# Mutating an antibody Fv against a VapC family toxin

## The starting design

The starting design was an antibody Fv directed at a type II toxin-antitoxin system VapC family toxin from Caldicellulosiruptor. All structures and binding outcomes here were predicted computationally, and none was measured.

Target sequence: MRKNNKKILKLIDANVILRFLLNDIAELNQIAKEIIKNNEVLILNEVVAEIVYVLEKVYKVERKNICNTLIKLFNHPNIFVQDLEMLTEAFKFYADKSIDFVDAILVAQNKCKGYTVYTFDKKLEKHLHS

Starting design: VH: QVQLVQSGAEVKKPGSSVKVSCKSSGGDSDGQNISWVRQAPGQGLDWMGGILTKFDNAAYAQKFQGRVTISADIFSNTAYMELNSLTSEDTAVYFCARMRAYDINYYFDVWGQGTTVTVSS VL: QSALTQPPAVSGTPGQRVTISCSGSDSKYANIDINWYQQFPGTAPKLLIYSNNKRPSVVPDRFSGSKSGTSASLAISGLQSEDEAEYYCAAGGGFPEEIVFGGGTQLTVL

Predicted starting complex, target first:
């Protein structure tokens, strides 16, 4: 097994990803395409959550379509996320349940990483491992 | 340059349905967002609805809610508008148009040639 | 009746400047961009102006747009006989908001 040098990733904000996905503002879409084409970029969990929020609340995109589109995006060779397995699990709960995406992340962290989650939300407690 | 090419003219009987296609071709034609606009003879433009194609997410004008279905096939770059329960008042030219935005406000920069739908008994 | 009111007809002579008005009936139109479309008989509409005053590069600069409050205006300077067409304003809300067209204005070049 070879030691690798640490990848130098550049951070990308929600709006650049949104312009890339929506393909509605021609100049910004082209700039976003060039950024992603020419760079290895990291989408932080909080930026994923912002993208989900905007697509659902502003653009009224259905949850399953948000999930399918973002999973395809994360397969792009230049796009990296902090924990793809955790995010994939979060999307399953988000698409199929009445919980918001941030709560779905908490459930996914509990299931994938074994974190204890404290909450007052009875709906959230039903999905958590003790 | 992107072009929108629509299916040919249709003659329909009252109570039937029509499905009009709109194919995006040329240039960077992948994933175009599409609206549908109709124009009855001697009348103005009437927005029917639109679709964010990459998300398969459609929205409809209240006037057409329940009768119209807008869909897209991203693999063929083709959008569809299906209108059900046709009456003679649905006789019109049906246009597709590409939705672009400046900031959050949408405009239609490329239009299809139009599809004439005639509803008569 | 449309929430965007246009005069049904305007006319001018070659070389003149004409304007076509577009008035929103609701105060919300002060914060919604207006677009303008040109349509010749038997053809599809064509974009002239977007975002109140922006012009696609293929549109001649004698077409201009402006907006103040709930009122917008399309101006055509150096009027030409080939400008005889129907002109529509439209309110371009964000998706999935309903798009509204004005009733249209027939421009006649005398």
């Amino acid at each position: 097994m070879r030691k690798n040098n640490k990848k130098i990733l550049k951070l990308i904000d929600a709006n650049v990803i949104l312009r890339f996905l929506l393909n509605d503002i021609a100049e910004l879409n082209q700039i976003a395409k060039e950024i992603i084409k020419n760079n290895e970029v990291l989408i932080l969990n909080e930026v994923v959550a912002e993208i989900v929020y905007v697509l659902e609340k502003v653009y009224k995109v259905e949850r399953k379509n948000i999930c399918n589109t973002l999973i395809k995006l994360f397969n792009h060779p230049n796009i990296f996320v902090q924990d793809l397995e955790m995010l994939t699990e979060a999307f399953k709960f988000y698409a199929d349940k009445s919980i918001d995406f941030v709560d779905a992340i908490l459930v996914a962290q509990n299931k994938c990483k074994g974190y204890t989650v404290y909450t007052f939300d009875k709906k959230l407690e039903k999905h958590l491992h003790s | 340059q992107v072009q929108l090419v629509q299916s040919g003219a249709e003659v329909k009987k009252p109570g039937s349905s029509v499905k009009v296609s709109c194919k995006s071709s040329g240039g960077d034609s992948d994933g175009q967002n599409i609206s549908w606009v109709r124009q009855a003879p001697g009348q103005g433009l009437d927005w029917m609805g639109g679709i964010l194609t990459k998300f398969d997410n459609a929205a409809y004008a209240q006037k057409f809610q329940g009768r119209v279905t807008i869909s897209a096939d991203i693999f063929s770059n083709t959008a569809y508008m299906e209108l059900n329960s046709l009456t003679s008042e649905d006789t019109a030219v049906y246009f597709c148009a590409r939705m672009r935005a400046y900031d959050i406000n949408y405009y239609f920069d490329v239009w299809g040639q139009g599809t004439t739908v005639t509803v008569s008994s | 009746q449309s929430a965007l009111t246009q005069p049904p007809a305007v006319s001018g002579t070659p070389g003149q400047r004409v304007t076509i008005s577009c008035s929103g009936s609701d105060s919300k139109y002060a914060n919604i961009d207006i677009n303008w479309y040109q349509q010749f008989p038997g053809t599809a509409p064509k974009l002239l102006i977007y975002s109140n005053n922006k012009r696609p590069s293929v549109v001649p600069d004698r077409f201009s747009g402006s907006k103040s409050g709930t009122s917008a205006s399309l101006a055509i300077s150096g009027l030409q006989s080939e400008d005889e067409a129907e002109y529509y304003c439209a309110a371009g809300g964000g998706f999935p908001e309903e798009i509204v067209f004005g009733g249209g204005t027939q421009l006649t070049v005398l």

Residues are numbered sequentially along each chain, not by an antibody numbering scheme. Binder residues are labelled VH or VL.

VH supplied most of the interface. In CDR-H1, VH Asp28 formed a salt bridge with target Lys33, the backbones of VH Asp30 and Gly31 hydrogen-bonded to target Asn23, and VH Asn33 bonded to the backbone of target Leu22. In CDR-H2, VH Phe55 sat in a largely hydrophobic patch of target Leu21, Leu22, Leu55, Val61 and Thr69, with VH Lys54 and Asn57 making contacts alongside. CDR-H3 met target Asn23, Asp24 and Ala26 through VH Arg100, Ala101 and Tyr106, while VL Pro96 rested against target Lys60.

## Round 1: VH Tyr106Arg

The predicted consequence of VH Tyr106Arg was preserved binding. This CDR-H3 tyrosine had lain against target Asp24 and hydrogen-bonded to it. Arginine could in principle pair with that acid, but it found no stable contact with the target. An opposite charge nearby did not guarantee a salt bridge, and the tyrosine's contacts appeared dispensable. The starting sequence remained the working design.

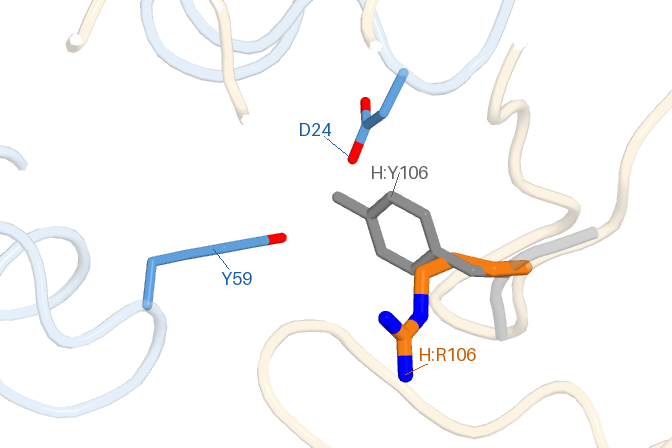
VH Tyr106Arg near target Asp24 and Tyr59, with the old side chain in gray, the new one in orange and target residues in blue. Here and below, any dashes link polar atoms that lie close in one sampled model; the text follows the consensus of the predictions, so the two can differ.

## Round 2: VH Asn57Gln

The VH Asn57Gln variant was predicted to be a far stronger binder than the working design. In CDR-H2, the asparagine had packed against target Val61 and hydrogen-bonded to the backbone of target Tyr59. Glutamine kept the packing but exchanged that bond for hydrogen bonds to target Asn65 and the backbone of target Glu62. Its extra methylene probably let the same amide group reach better-placed partners. The mutation was carried forward.

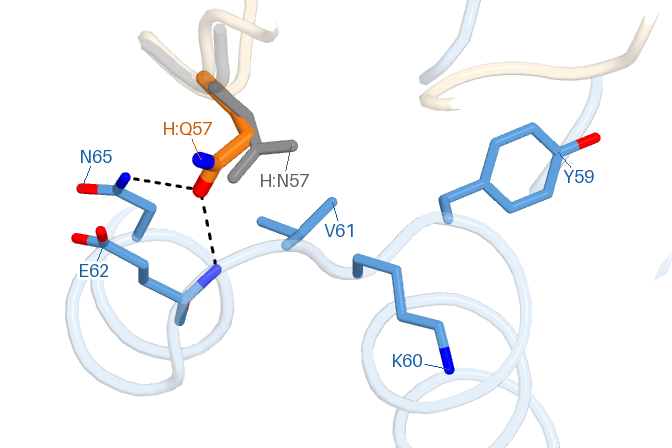
VH Asn57Gln with target Tyr59, Val61, Glu62 and Asn65.

## Round 3: VH Asp28Ser and VH Ile104Glu

As for VH Asp28Ser with VH Ile104Glu, the binder ended up with weaker predicted binding. Serine only grazed target Lys33, where aspartate had made a salt bridge, although VH Asp30 now paired with that lysine instead. In CDR-H3, the isoleucine had made no consistent contact, and the glutamate merely brushed target Tyr59. The replacement bridge may have been poorer, or the new charge unwelcome, but the effects could not be separated. Neither mutation was kept.

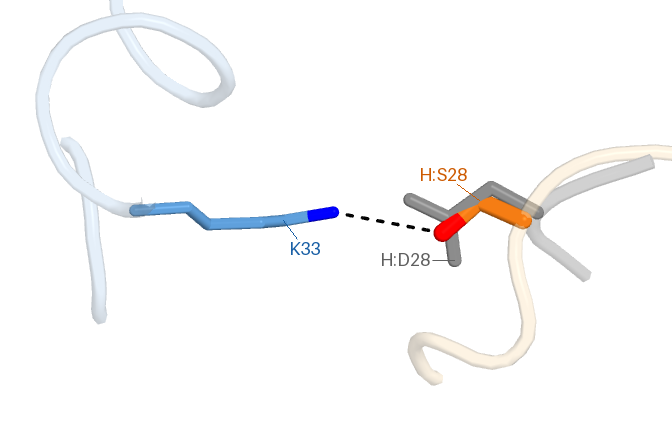
VH Asp28Ser beside target Lys33.

## Round 4: VL Phe95Trp

For VL Phe95Trp, the prediction was improved binding relative to the working design. The CDR-L3 phenylalanine had only skimmed target Val58 and Tyr59. Tryptophan packed against that tyrosine and hydrogen-bonded to its backbone, while VH Gln57 gained packing against target Glu62. The indole offers a larger surface and an NH donor that phenylalanine lacks, which plausibly explained the gain. VL Trp95 joined VH Gln57 in the working design.

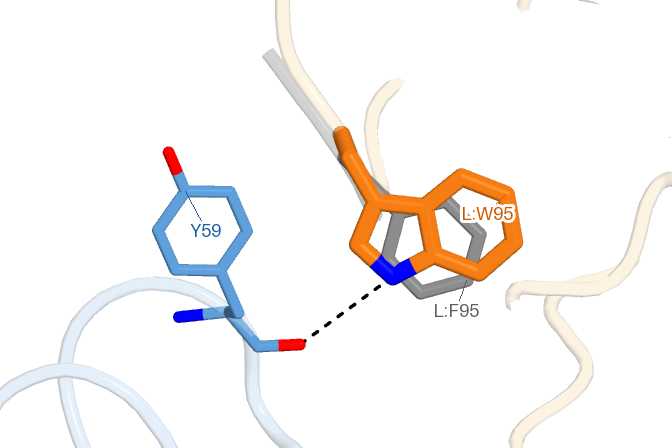
VL Phe95Trp beside target Tyr59.

## Round 5: VH Gln32Phe and VH Asp103Phe

Together, VH Gln32Phe and VH Asp103Phe greatly weakened predicted binding. Before and after, VH position 32 made only glancing contact with target Asn23, as did VH position 103 with target Ile25. The losses lay nearby in CDR-H1: the backbone of VH Asp30 no longer hydrogen-bonded to target Asn23, and VH Asn33 lost its bond to that residue's backbone. One or both bulky rings may have disturbed the loop's seating. The pair was discarded.

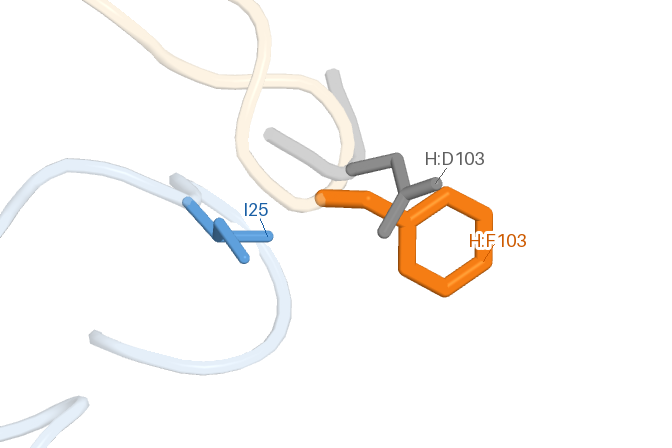
VH Asp103Phe near target Ile25.

## Round 6: VH Gln57Ala and VL Trp95Phe

The variant carrying VH Gln57Ala and VL Trp95Phe was modelled as a far weaker binder than the working design. Alanine still touched target Val61 but lost the packing against target Glu62 and the hydrogen bonds to target Glu62 and Asn65. The restored phenylalanine gave up tryptophan's bond and close fit to target Tyr59. Both losses probably mattered, given rounds 2 and 4, though their shares were unknown. VH Gln57 and VL Trp95 stayed.

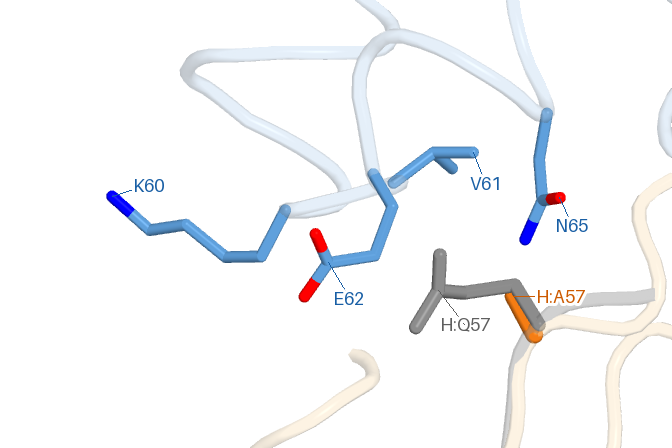
VH Gln57Ala with target Lys60, Val61, Glu62 and Asn65.

## Round 7: VH Asp30Tyr and VH Asp56Thr

With VH Asp30Tyr and VH Asp56Thr, the binder was expected to bind about as well as before. VH position 30 kept its hydrogen bond to target Asn23, and VH position 56, in CDR-H2, kept its bond to target Asn65. Both bonds came from the binder's backbone, which likely explained why quite different side chains were tolerated. The working design was unchanged.

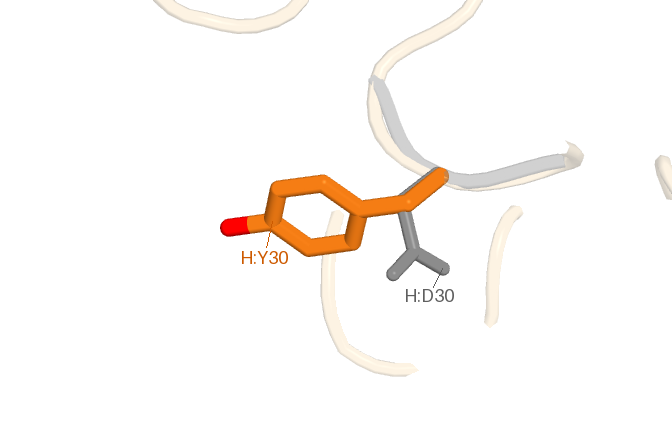
VH Asp30Tyr, with no target residue close enough to be drawn.

## Round 8: VH Gly31Asn and VH Asp56Val

For VH Gly31Asn with VH Asp56Val, the computed verdict was essentially unchanged binding. Asparagine retained glycine's backbone hydrogen bond to target Asn23, whereas valine lost the backbone bond to target Asn65 and scarcely met it. Elsewhere, VH Arg100 gained a hydrogen bond to target Asn23, and VH Lys54 lost its bond to the backbone of target Phe20. These shifts may have been minor or may have cancelled. Neither mutation was adopted.

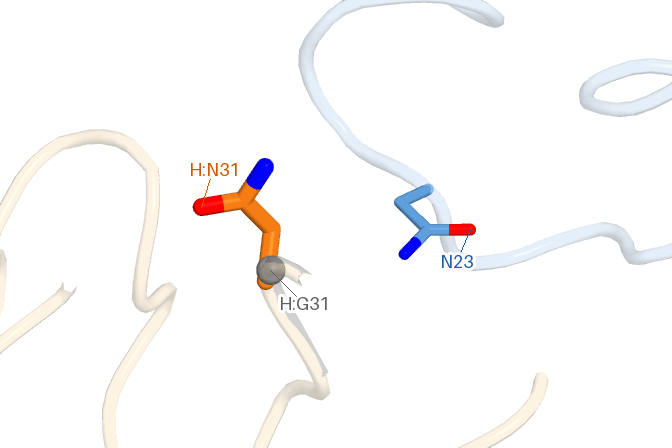
VH Gly31Asn beside target Asn23.

## Round 9: VH Thr53Ala and VH Phe55Leu

The consequence of VH Thr53Ala with VH Phe55Leu was stronger predicted binding. VH position 53 had no lasting target contact in either form. The new leucine kept phenylalanine's packing against target Leu21, Leu22, Leu55 and Thr69, but not its contact with target Val61 or its backbone hydrogen bond to target Asn65. VH Gln57 also stopped packing against target Glu62.

These contacts did not explain the gain. Leucine may have fitted the patch with less strain, or alanine may have helped CDR-H2 settle, but neither was tested alone. Both entered the working design.

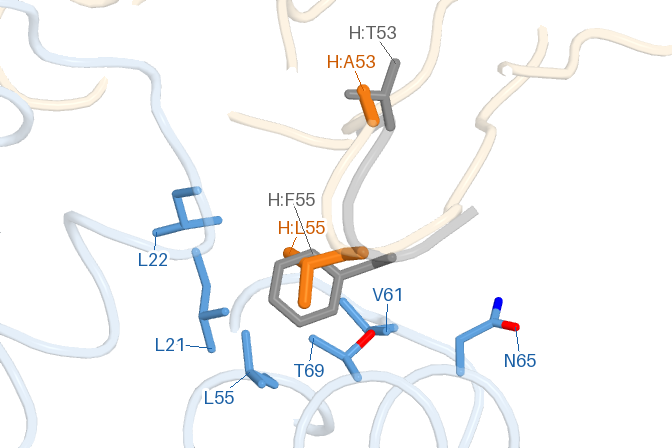
VH Phe55Leu and VH Thr53Ala with target Leu21, Leu22, Leu55, Val61, Asn65 and Thr69.

## Round 10: VH Asp103Thr

The VH Asp103Thr variant was hardly different from the working design in predicted binding. Aspartate had brushed target Ile25, and threonine lightly touched target Arg19 as well. This CDR-H3 position seemed peripheral, with little need for its negative charge. The aspartate was retained.

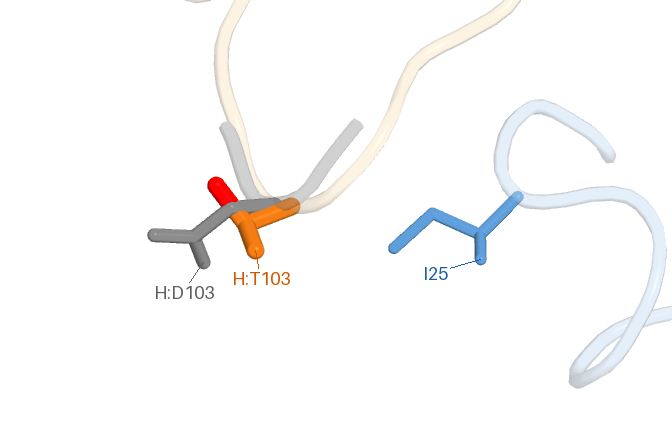
VH Asp103Thr near target Ile25.

## Round 11: VH Gly31Ala and VH Asp56Ser

As for VH Gly31Ala with VH Asp56Ser, modelled binding ended up about where it had been. The backbone hydrogen bonds to target Asn23 and Asn65 survived, although VH Leu55 lost its packing against target Leu22. As in rounds 7 and 8, positions that bonded through their backbone appeared forgiving. The working design stayed as it was.

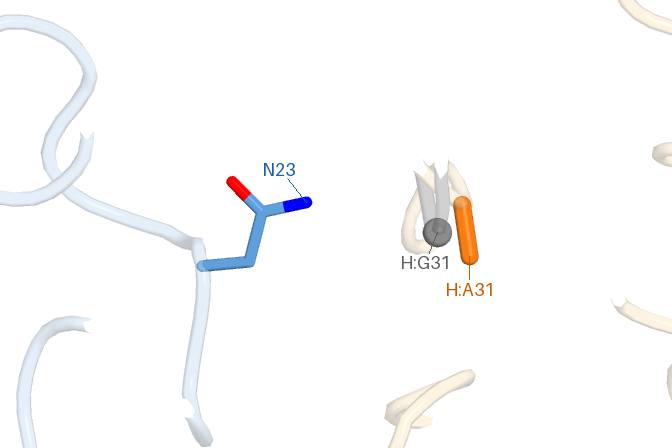
VH Gly31Ala beside target Asn23.

## Round 12: VH Leu55Thr

For VH Leu55Thr, the prediction was sharply weakened binding relative to the working design. Leucine had nestled against target Leu21, Leu22, Leu55 and Thr69, whereas threonine packed only against target Val61. Shorter and partly polar, it probably could not cover the hydrophobic patch. The leucine was kept.

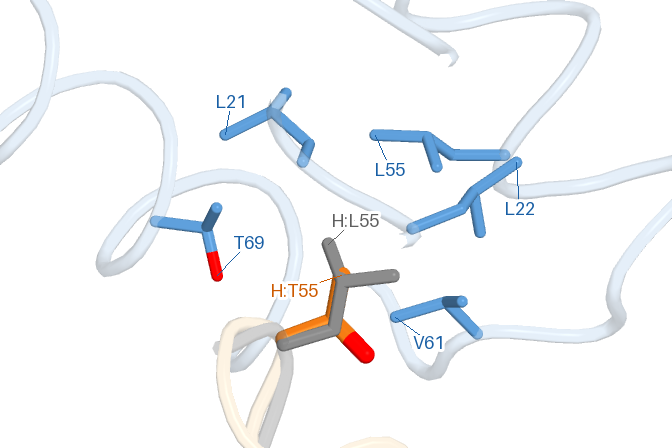
VH Leu55Thr with target Leu21, Leu22, Leu55, Val61 and Thr69.

## Round 13: VH Leu55His

VH Leu55His resulted in far weaker predicted binding. The variant could not be placed reliably on the target, so no new contacts could be assigned. Phenylalanine had been accommodated here, which suggested that the difficulty was histidine's polarity among the target's leucines, more than its size. VH Leu55 again stayed.

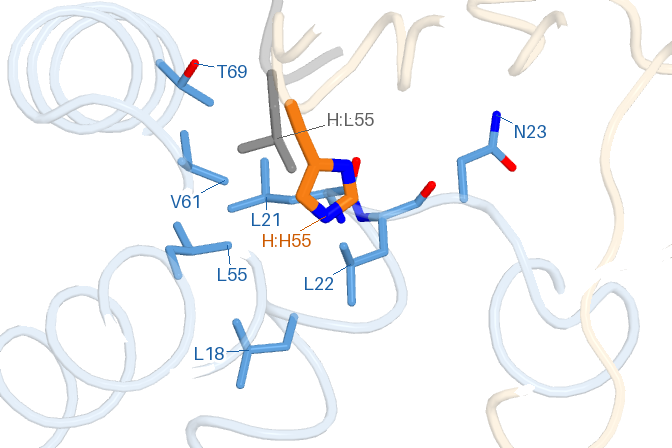
VH Leu55His laid onto the earlier design's pose, with target residues including Leu21, Leu22, Leu55 and Thr69.

## Round 14: VH Gln57Ile

The VH Gln57Ile variant was computed to be a much weaker binder than the working design. Isoleucine still packed against target Val61, but its hydrocarbon side chain could not hydrogen-bond to target Glu62 or Asn65. VH Lys54 lost its backbone bond to target Thr69 and came close to the like-charged target Lys33, while VH Leu55 lost its packing against target Thr69. Glutamine's bonds may therefore have helped position the whole loop. The mutation was dropped.

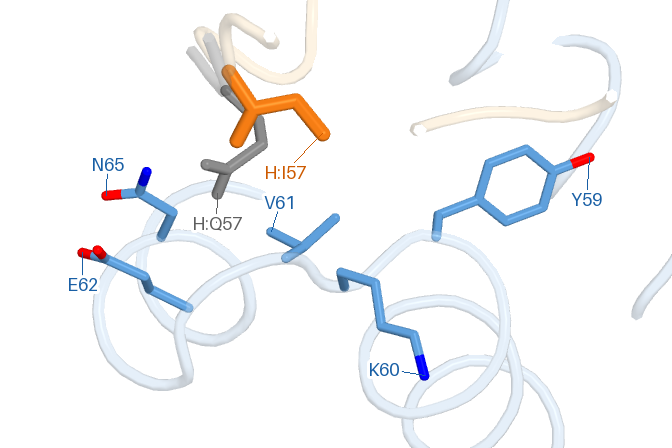
VH Gln57Ile with target Tyr59, Val61, Glu62 and Asn65.

## The final design

The best design emerged in round 9 and carried VH Thr53Ala, VH Phe55Leu, VH Asn57Gln and VL Phe95Trp. It was predicted to bind far better than the starting design, with a confidently modelled interface.

Final design: VH: QVQLVQSGAEVKKPGSSVKVSCKSSGGDSDGQNISWVRQAPGQGLDWMGGILAKLDQAAYAQKFQGRVTISADIFSNTAYMELNSLTSEDTAVYFCARMRAYDINYYFDVWGQGTTVTVSS VL: QSALTQPPAVSGTPGQRVTISCSGSDSKYANIDINWYQQFPGTAPKLLIYSNNKRPSVVPDRFSGSKSGTSASLAISGLQSEDEAEYYCAAGGGWPEEIVFGGGTQLTVL

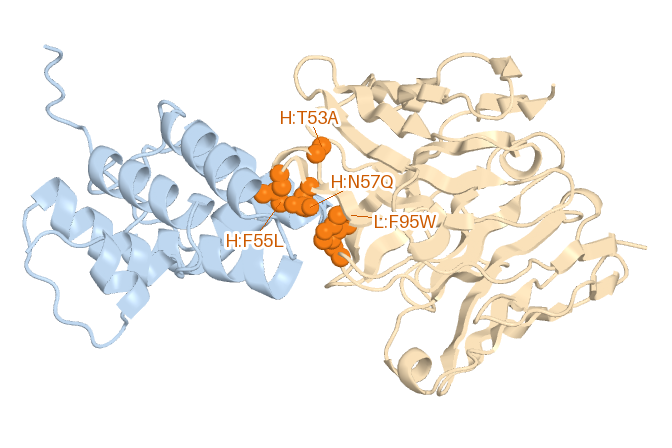
The final complex, with the target in pale blue, the binder in pale orange and side chains that differ from the start as orange spheres.

## What this target wants from a binder

The predictions favored an interface anchored by CDR-H2. VH position 55 called for a sizeable hydrophobic side chain against the target's leucine patch, with leucine doing best when accompanied by VH Ala53. VH position 57 favored glutamine, apparently because it was both long and polar enough to bond to target Asn65 and the backbone of target Glu62. VL position 95 favored tryptophan, which could both pack against and hydrogen-bond to target Tyr59.

VH positions 30, 31 and 56, which bonded through their backbones, tolerated the substitutions tried without gaining from them, and VH Asp103Thr and VH Tyr106Arg were similarly neutral. The predictions argued against polar residues at VH 55 and against shorter or nonpolar ones at VH 57. They also disfavored VH Asp28Ser with Ile104Glu, and VH Gln32Phe with Asp103Phe. Those mutations were tested only in pairs, but they suggested preserving the way CDR-H1 met target Asn23 and Lys33.